# Designing a minibinder for a Clostridioides difficile transcriptional regulator

The target is a helix-turn-helix transcriptional regulator from Clostridioides difficile, or possibly one domain of it.

Target sequence: NGYKRQHVLYAWRNNMEYKKQLFVDIGKRLKICRNELNLTQEEFAEILGISLTYYGQIERGMNGPSLEKILLLYLKLNIDPTYLITGKVFYNLDVDVLLENCQSDKKHAFEQLIKNAINLLK

The site is mostly helical. Target L67, I70, L71, Y74, P81 and I85 form a hydrophobic surface, bordered by T82, T86, K88 and F90 and by a helix carrying Y18, K19 and L22.

The starting binder has 70 residues: GKSKREAVKAPLEEFKRAVQNGDVIDVSQLKQLHSILLQLLQAAADSDDDDDDLFNDVLDVVAAYNYVNN

The predicted pose of the binder on its target:
């Protein structure tokens, strides 16, 4: 298994076909993010400083976004670069921060919800 | 700058070795990748034109990982 995966990694460095699938996946994630923001392709293209046609190519996976474009997406739209590139999401749920933002009359109920969730894992 | 670019090289090589060994990307490796991307983004904000090679390395490694594990 290790030799097979090393061989695939070497072949990938010399073959653009595998990178094409990554660009397709990035484009799909961009479309998801754009739809959640209720923005058009034209509005995304304007934010990125590129043509509508070129942005459409990125969404279809024909091109990948540059590092500069990923920076603009992060700074202006809070789109996570790790999600775009990998599809993985950090679920960084900070209970202490949530409790600090919780109304004081609801803190006990929220704490009971957390205790109940922990008990489900036993 | 140039020191930010140099700072990501060792973590990127460590990430590359993990992918080559066939490791599943776990939470610690995802945090490492996230840190690499944030440092590359910081370097791009400083108008460092040399970051494209490192970013392409990240894309190549992620693409290879996805192919092996998907």
């Amino acid at each position: 298994n290790g030799y097979k995966r090393q061989h695939v990694l070497y072949a990938w460095r010399n073959n653009m076909e595998y990178k094409k699938q990554l660009f397709v996946d990035i484009g799909k994630r961009l479309k998801i993010c754009r739809n959640e923001l209720n923005l058009t392709q034209e509005e995304f293209a304007e934010i990125l400083g590129i043509s509508l046609t070129y942005y459409g190519q990125i969404e279809r996976g024909m091109n990948g976004p540059s590092l500069e474009k990923i920076l603009l997406l992060y700074l202006k739209l809070n789109i996570d670069p790790t999600y775009l590139i990998t599809g993985k999401v950090f679920y960084n749920l900070d209970v202490d921060v949530l409790l600090e933002n919780c109304q004081s009359d609801k803190k006990h109920a929220f704490e009971q919800l957390i205790k109940n969730a922990i008990n489900l894992l036993k | 700058g140039k020191s930010k670019r140099e700072a990501v090289k060792a973590p990127l090589e460590e990430f590359k070795r993990a992918v080559q060994n066939g490791d599943v990307i776990d939470v610690s490796q995802l945090k490492q990748l996230h840190s690499i991307l944030l440092q590359l983004l910081q370097a791009a904000a400083d108008s460092d034109d040399d970051d494209d090679d490192l970013f392409n390395d990240v894309l190549d490694v992620v693409a290879a990982y996805n192919y092996v594990n998907n």

Its helix 2 lays L37, L38 and L41 on the hydrophobic surface, while helix 3 adds F55 and L59 and runs past target Y18 and K19.

All structures and binding effects here are computed estimates that only experiments could confirm. Each variant is compared with the parent sequence, meaning the best design so far.

## Helix 3 and the surface around target Y18 and K19

A64R, in helix 3, is predicted to improve binding. The alanine has no stable contact with the target, whereas arginine reaches target Y18, lies against it and forms a hydrogen bond. Its length and polar tip probably explain the gain, and R64 joins the parent sequence.

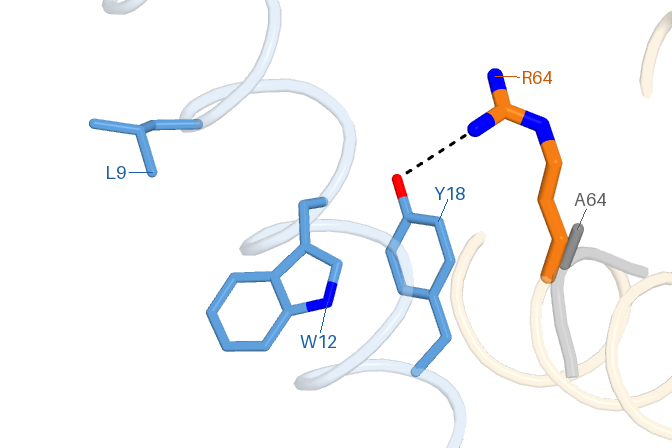
A64R near target L9, W12 and Y18, with the old side chain in gray, the new one in orange and target residues in blue. In every panel, a dashed line is a polar contact in that particular model; a bond that most other predictions lack is treated as absent in the text.

With N56H, also in helix 3, predicted affinity decreases, so N56 stays. Either residue only grazes target K19, but binder L59 loses its packing against that lysine, suggesting an indirect cost.

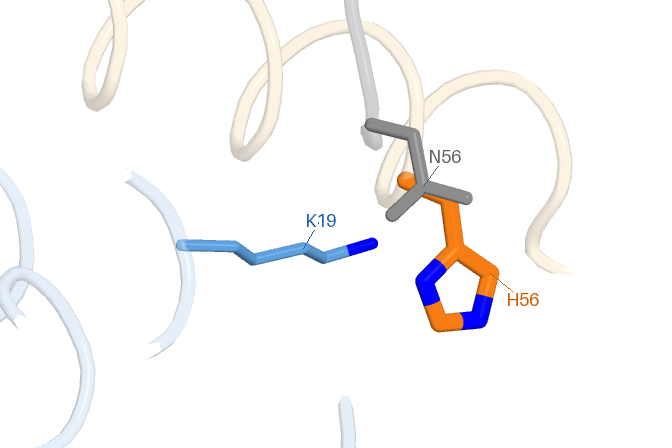
N56H beside target K19.

The helix 3 pair L59K and D60Y scores far below the parent sequence. Originally, L59 rests against target K19, L22 and I85, and D60 forms a salt bridge with K19. The variant cannot be placed reliably on the target. Removing the acid while adding a positive charge near K19 is a plausible cause, and neither mutation is kept.

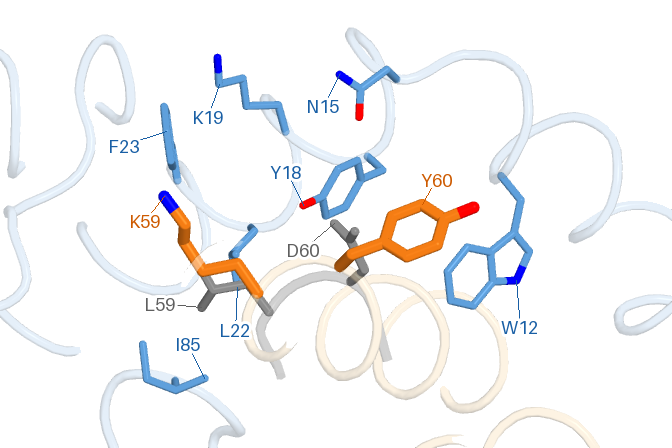
L59K and D60Y with target Y18, K19, L22 and I85.

Combining L33V in helix 2 with A63L in helix 3 is predicted to weaken binding greatly, and both are dropped. L33 only brushes target T86, while A63 sits against target Y18 and L22. Leucine may be too bulky at 63, but no dependable complex emerges and the two effects cannot be separated.

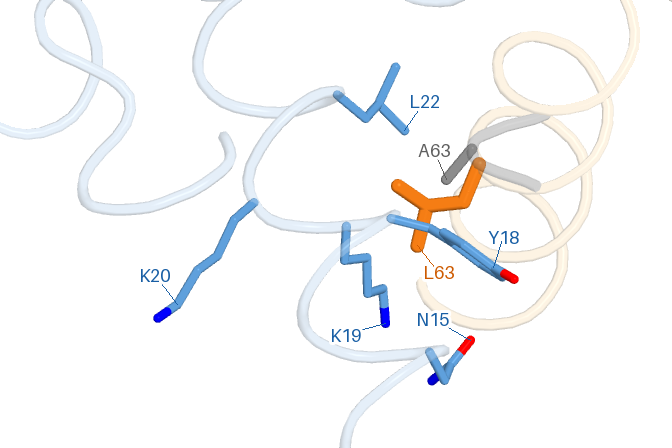
A63L overlaid on the parent pose, near target Y18, K19 and L22.

Predicted affinity increases with D51L and A63S. In the loop before helix 3, D51 hardly meets target L67, whereas leucine packs against it, a better chemical match. S63 keeps alanine's contacts with target Y18 and L22. Binder L41 also gains target Y74, and binder A45 gains target L71. The added hydrophobic packing may explain the result, though neither mutation is tested alone. Both carry forward.

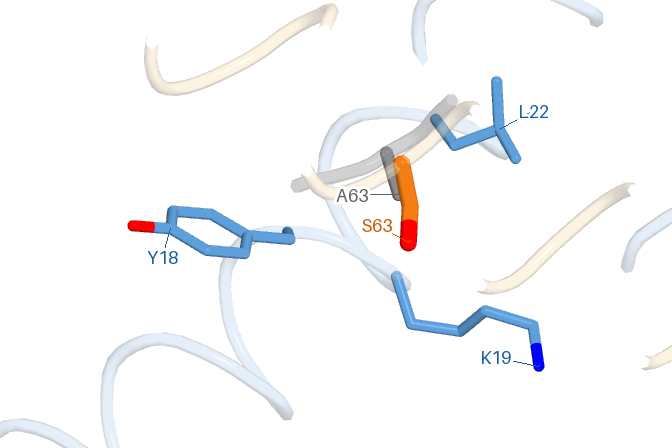
A63S with target Y18, K19 and L22.

## The hydrophobic center and its border at target T82

L37Q in helix 2, together with Y67F in helix 3, is predicted to impair binding and is not retained. L37 contacts target T82 and I85; glutamine contacts P81 and I85 and hydrogen-bonds to the P81 backbone. Binder residue 67 moves from target Y18 to T86, and binder L59 loses target I85. The new hydrogen bond apparently does not repay the disturbed packing.

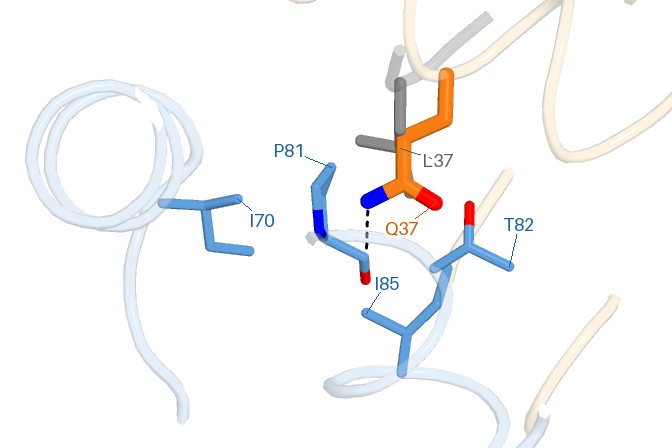
L37Q among target I70, P81, T82 and I85.

The helix 2 mutations H34Y and L41F score far below the parent sequence and are discarded. Tyrosine still touches target T82 and F90 but lacks histidine's hydrogen bond to T82, while F41 exchanges target Y74 for I85. Binder K31, L38 and L51 lose their packing on target F90, Y74 and L67, respectively, as though the larger rings shift the binder.

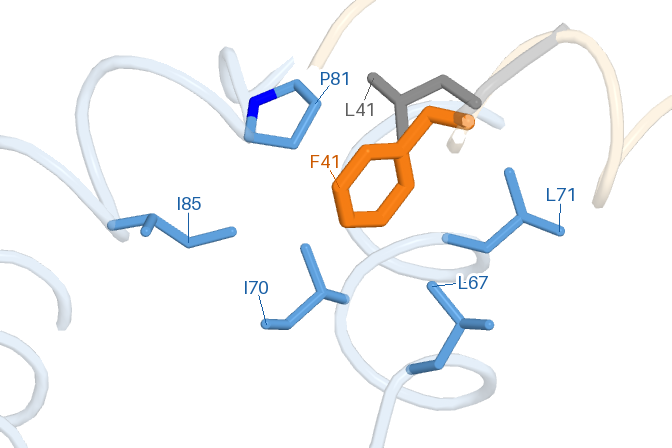
L41F near target L67, I70, L71, P81 and I85, with the old binder overlaid on the new pose.

For L30Y in helix 2 with F55H in helix 3, predicted affinity decreases sharply, leaving the parent sequence unchanged. Residue 30 keeps target K88 and trades T82 for T86. F55 spans target S66, L67, I70 and I85, but histidine retains only L67. Binder A45 and L51 also lose their packing. The smaller, more polar ring probably covers this surface poorly.

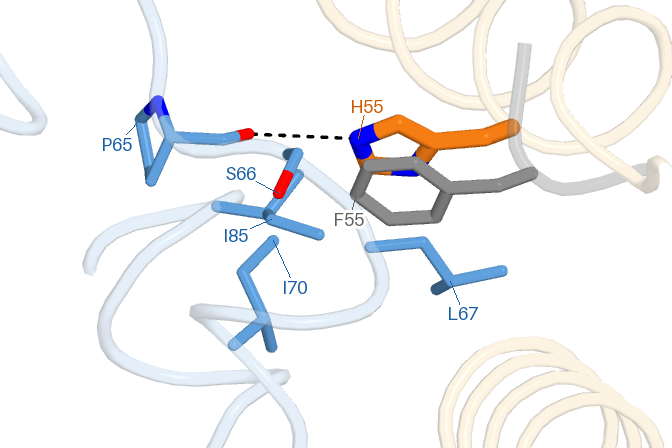
F55H with target S66, L67, I70 and I85.

Pairing H34Y with V68I, in the loop after helix 3, is predicted to impair binding severely, and neither is kept. Y34 lies against target T82, T86 and F90, again without the hydrogen bond, and binder L38 and L41 lose target Y74. Residue 68 has no persistent contact before or after, so suspicion falls on H34Y, although it is not isolated.

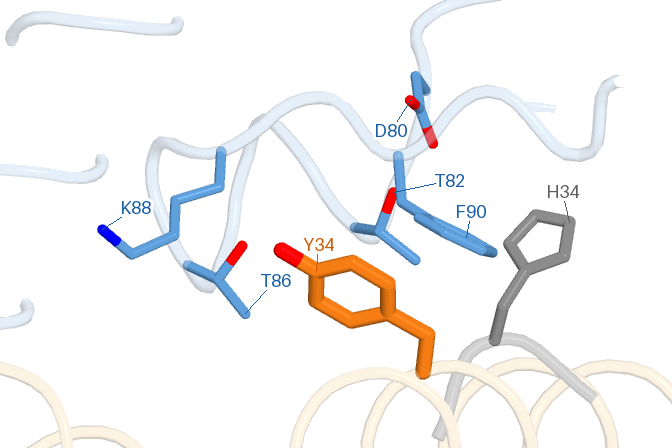
H34Y near target T82, T86 and F90.

A variant carrying L41P and Y67F scores far below the parent sequence and is set aside. L41 normally nestles among target L67, I70, L71, Y74 and P81, while Y67 meets target Y18. The new binding geometry is uncertain, but proline would be expected to remove much of that packing and distort helix 2.

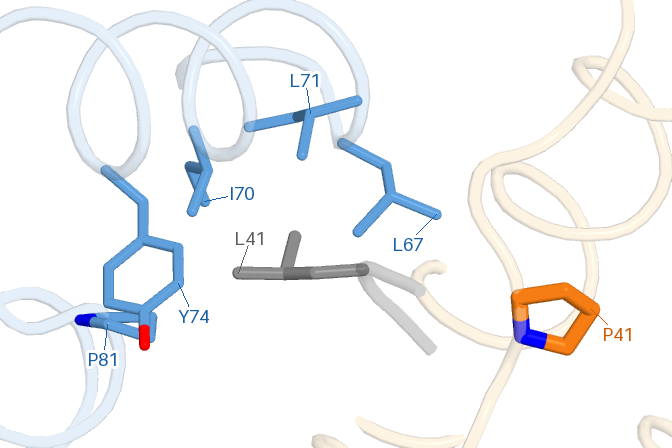
L41P overlaid on the parent pose, with target L67, I70, L71, Y74 and P81.

H34N with L59W is predicted to weaken binding greatly, so both are rejected. The parent's H34 hydrogen-bonds to target T82, and its L59 fits against target K19, L22 and I85. Asparagine may reach too little and tryptophan may crowd the site, but there is no trustworthy pose to check this.

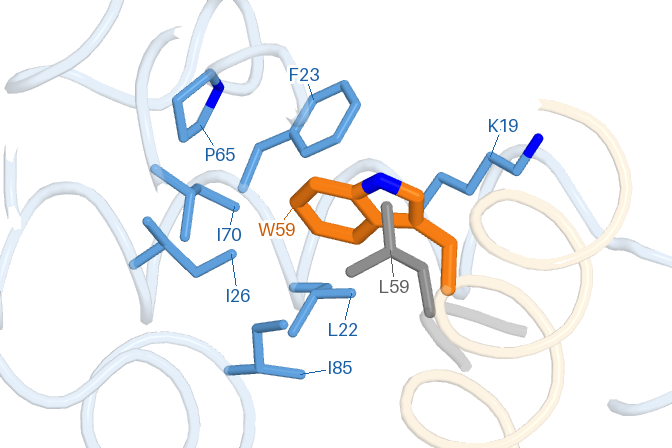
L59W among target K19, L22, F23 and I85.

Predicted affinity decreases steeply with L37E and A45E, and neither carries forward. These helix 2 positions lie against target T82 and I85, and against L71, respectively. The variant finds no convincing placement, perhaps because burying carboxylates on a largely nonpolar surface is costly.

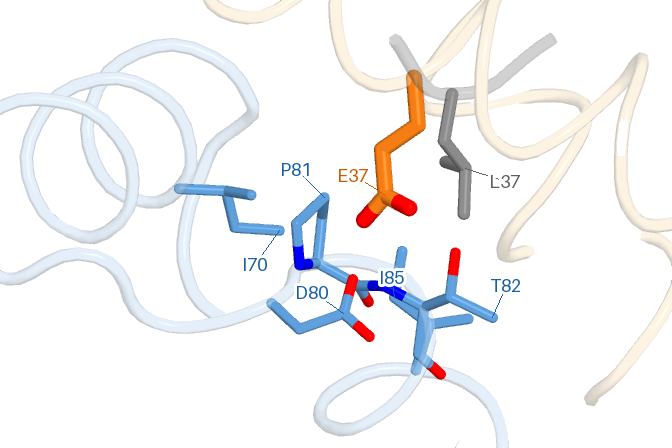
L37E overlaid on the parent pose, near target D80, P81, T82 and I85.

L38R in helix 2 plus F55M scores below the parent sequence, which stands. Arginine only skims target Y74, where leucine packs. Methionine keeps target L67, I70 and I85 but loses S66, and binder L41 and L51 both lose target L67. Looser hydrophobic packing is the likely cost.

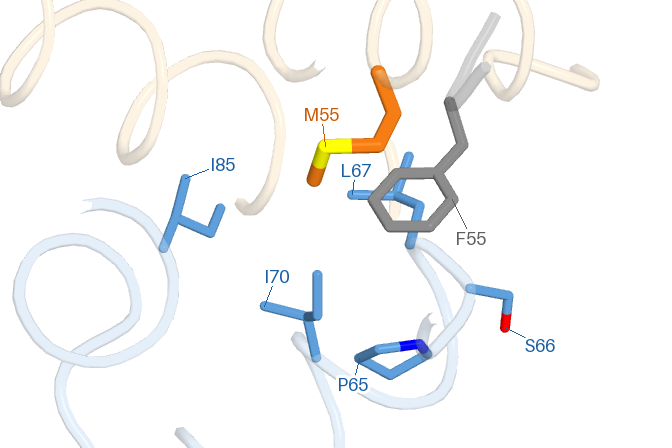
F55M with target S66, L67, I70 and I85.

## The helix ends and the rim of the site

N21A in helix 1 and N66L near the end of helix 3 are together predicted to strengthen binding. Residue 21 makes no lasting target contact in either form. N66 lightly touches target L22, I85 and T86, whereas leucine settles against T86. Binder V62 gives up that threonine, but binder Y67 gains packing on target Q21 and L22 and a hydrogen bond to D25. The helix end seems better seated, although N21A could contribute indirectly. Both mutations enter the parent sequence.

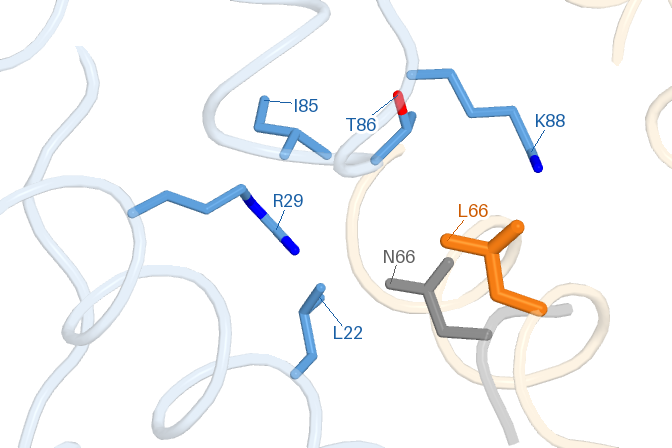
N66L near target L22, I85 and T86.

A45G with V68A is predicted to impair binding severely and is dropped. In this parent, A45 touches target L71 and V68 now touches target Y18. No reliable arrangement is found for the variant. Both mutations trim nonpolar surface, and glycine may also destabilize helix 2.

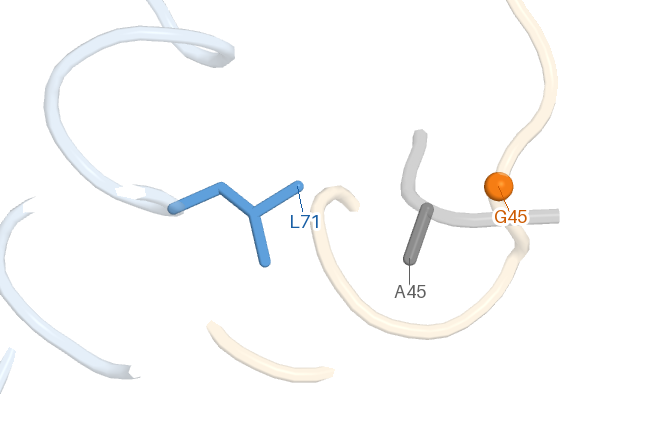
A45G overlaid on the parent pose, beside target L71.

With H34S alone, predicted affinity decreases, so histidine stays. Serine scarcely reaches target T82 and F90, losing both the hydrogen bond and the ring packing. Binder A45 also loses target L71, and binder F55 loses target I85. Polarity without histidine's reach appears insufficient.

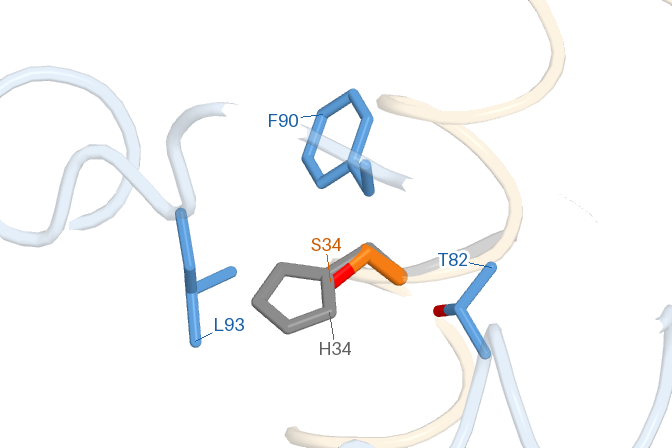
H34S near target T82 and F90, with the old binder overlaid on the new pose.

D60H with V68A scores about level with the parent sequence and does not replace it. H60 exchanges the salt bridge to target K19 for packing on target N15, binder L59 loses K19, and A68 still touches target Y18. This tolerance hints that A45G caused the earlier drop, though the present mutations could offset each other.

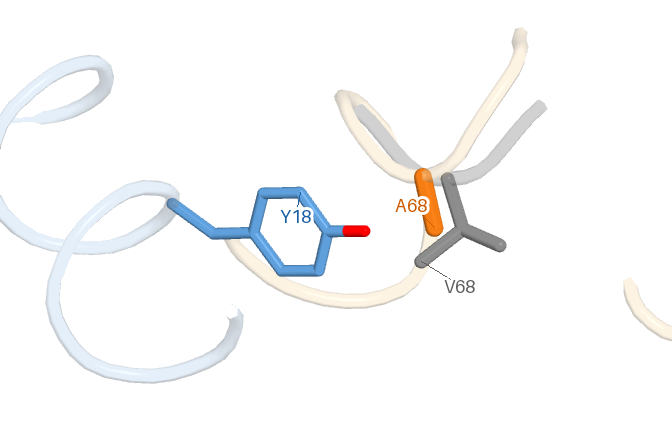
V68A beside target Y18.

## The whole interface

The best design carries N21A, D51L, A63S, A64R and N66L. It scores far above the start, and its interface is predicted with confidence, although R64 no longer shows a steady contact with target Y18.

Final sequence: GKSKREAVKAPLEEFKRAVQAGDVIDVSQLKQLHSILLQLLQAAADSDDDLDDLFNDVLDVVSRYLYVNN

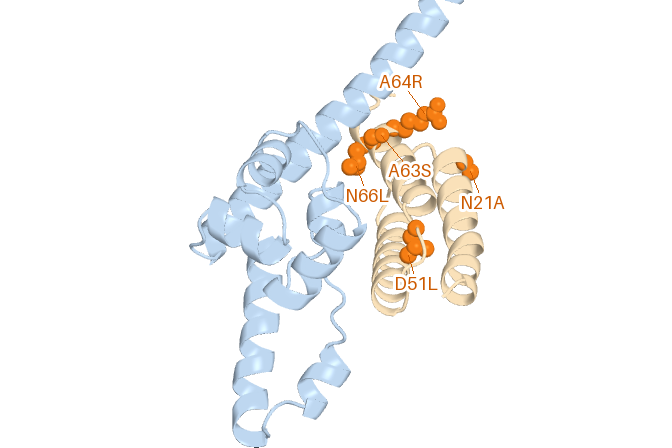
The final complex, with the target in pale blue, the binder in pale orange and side chains that differ from the start as orange spheres.

The predictions favor a hydrophobic center in which binder L37, L38, L41, F55 and L59 cover the surface around target L67, I70, Y74 and I85, extended by A45, L51 and L66. At the rim, they favor binder H34, which hydrogen-bonds to target T82 and rests on F90, a small residue at binder position 63, and binder Y67 reaching target D25. Arginine is preferred to alanine at binder position 64, while the D60 salt bridge appears replaceable.

The predictions disfavor charged or polar replacements in the center, bulkier side chains at binder positions 34, 41, 59 and 63, and proline or glycine within helix 2. Most of these preferences are inferred from paired mutations, so those at 34 and 64, each tested alone, have the most direct support.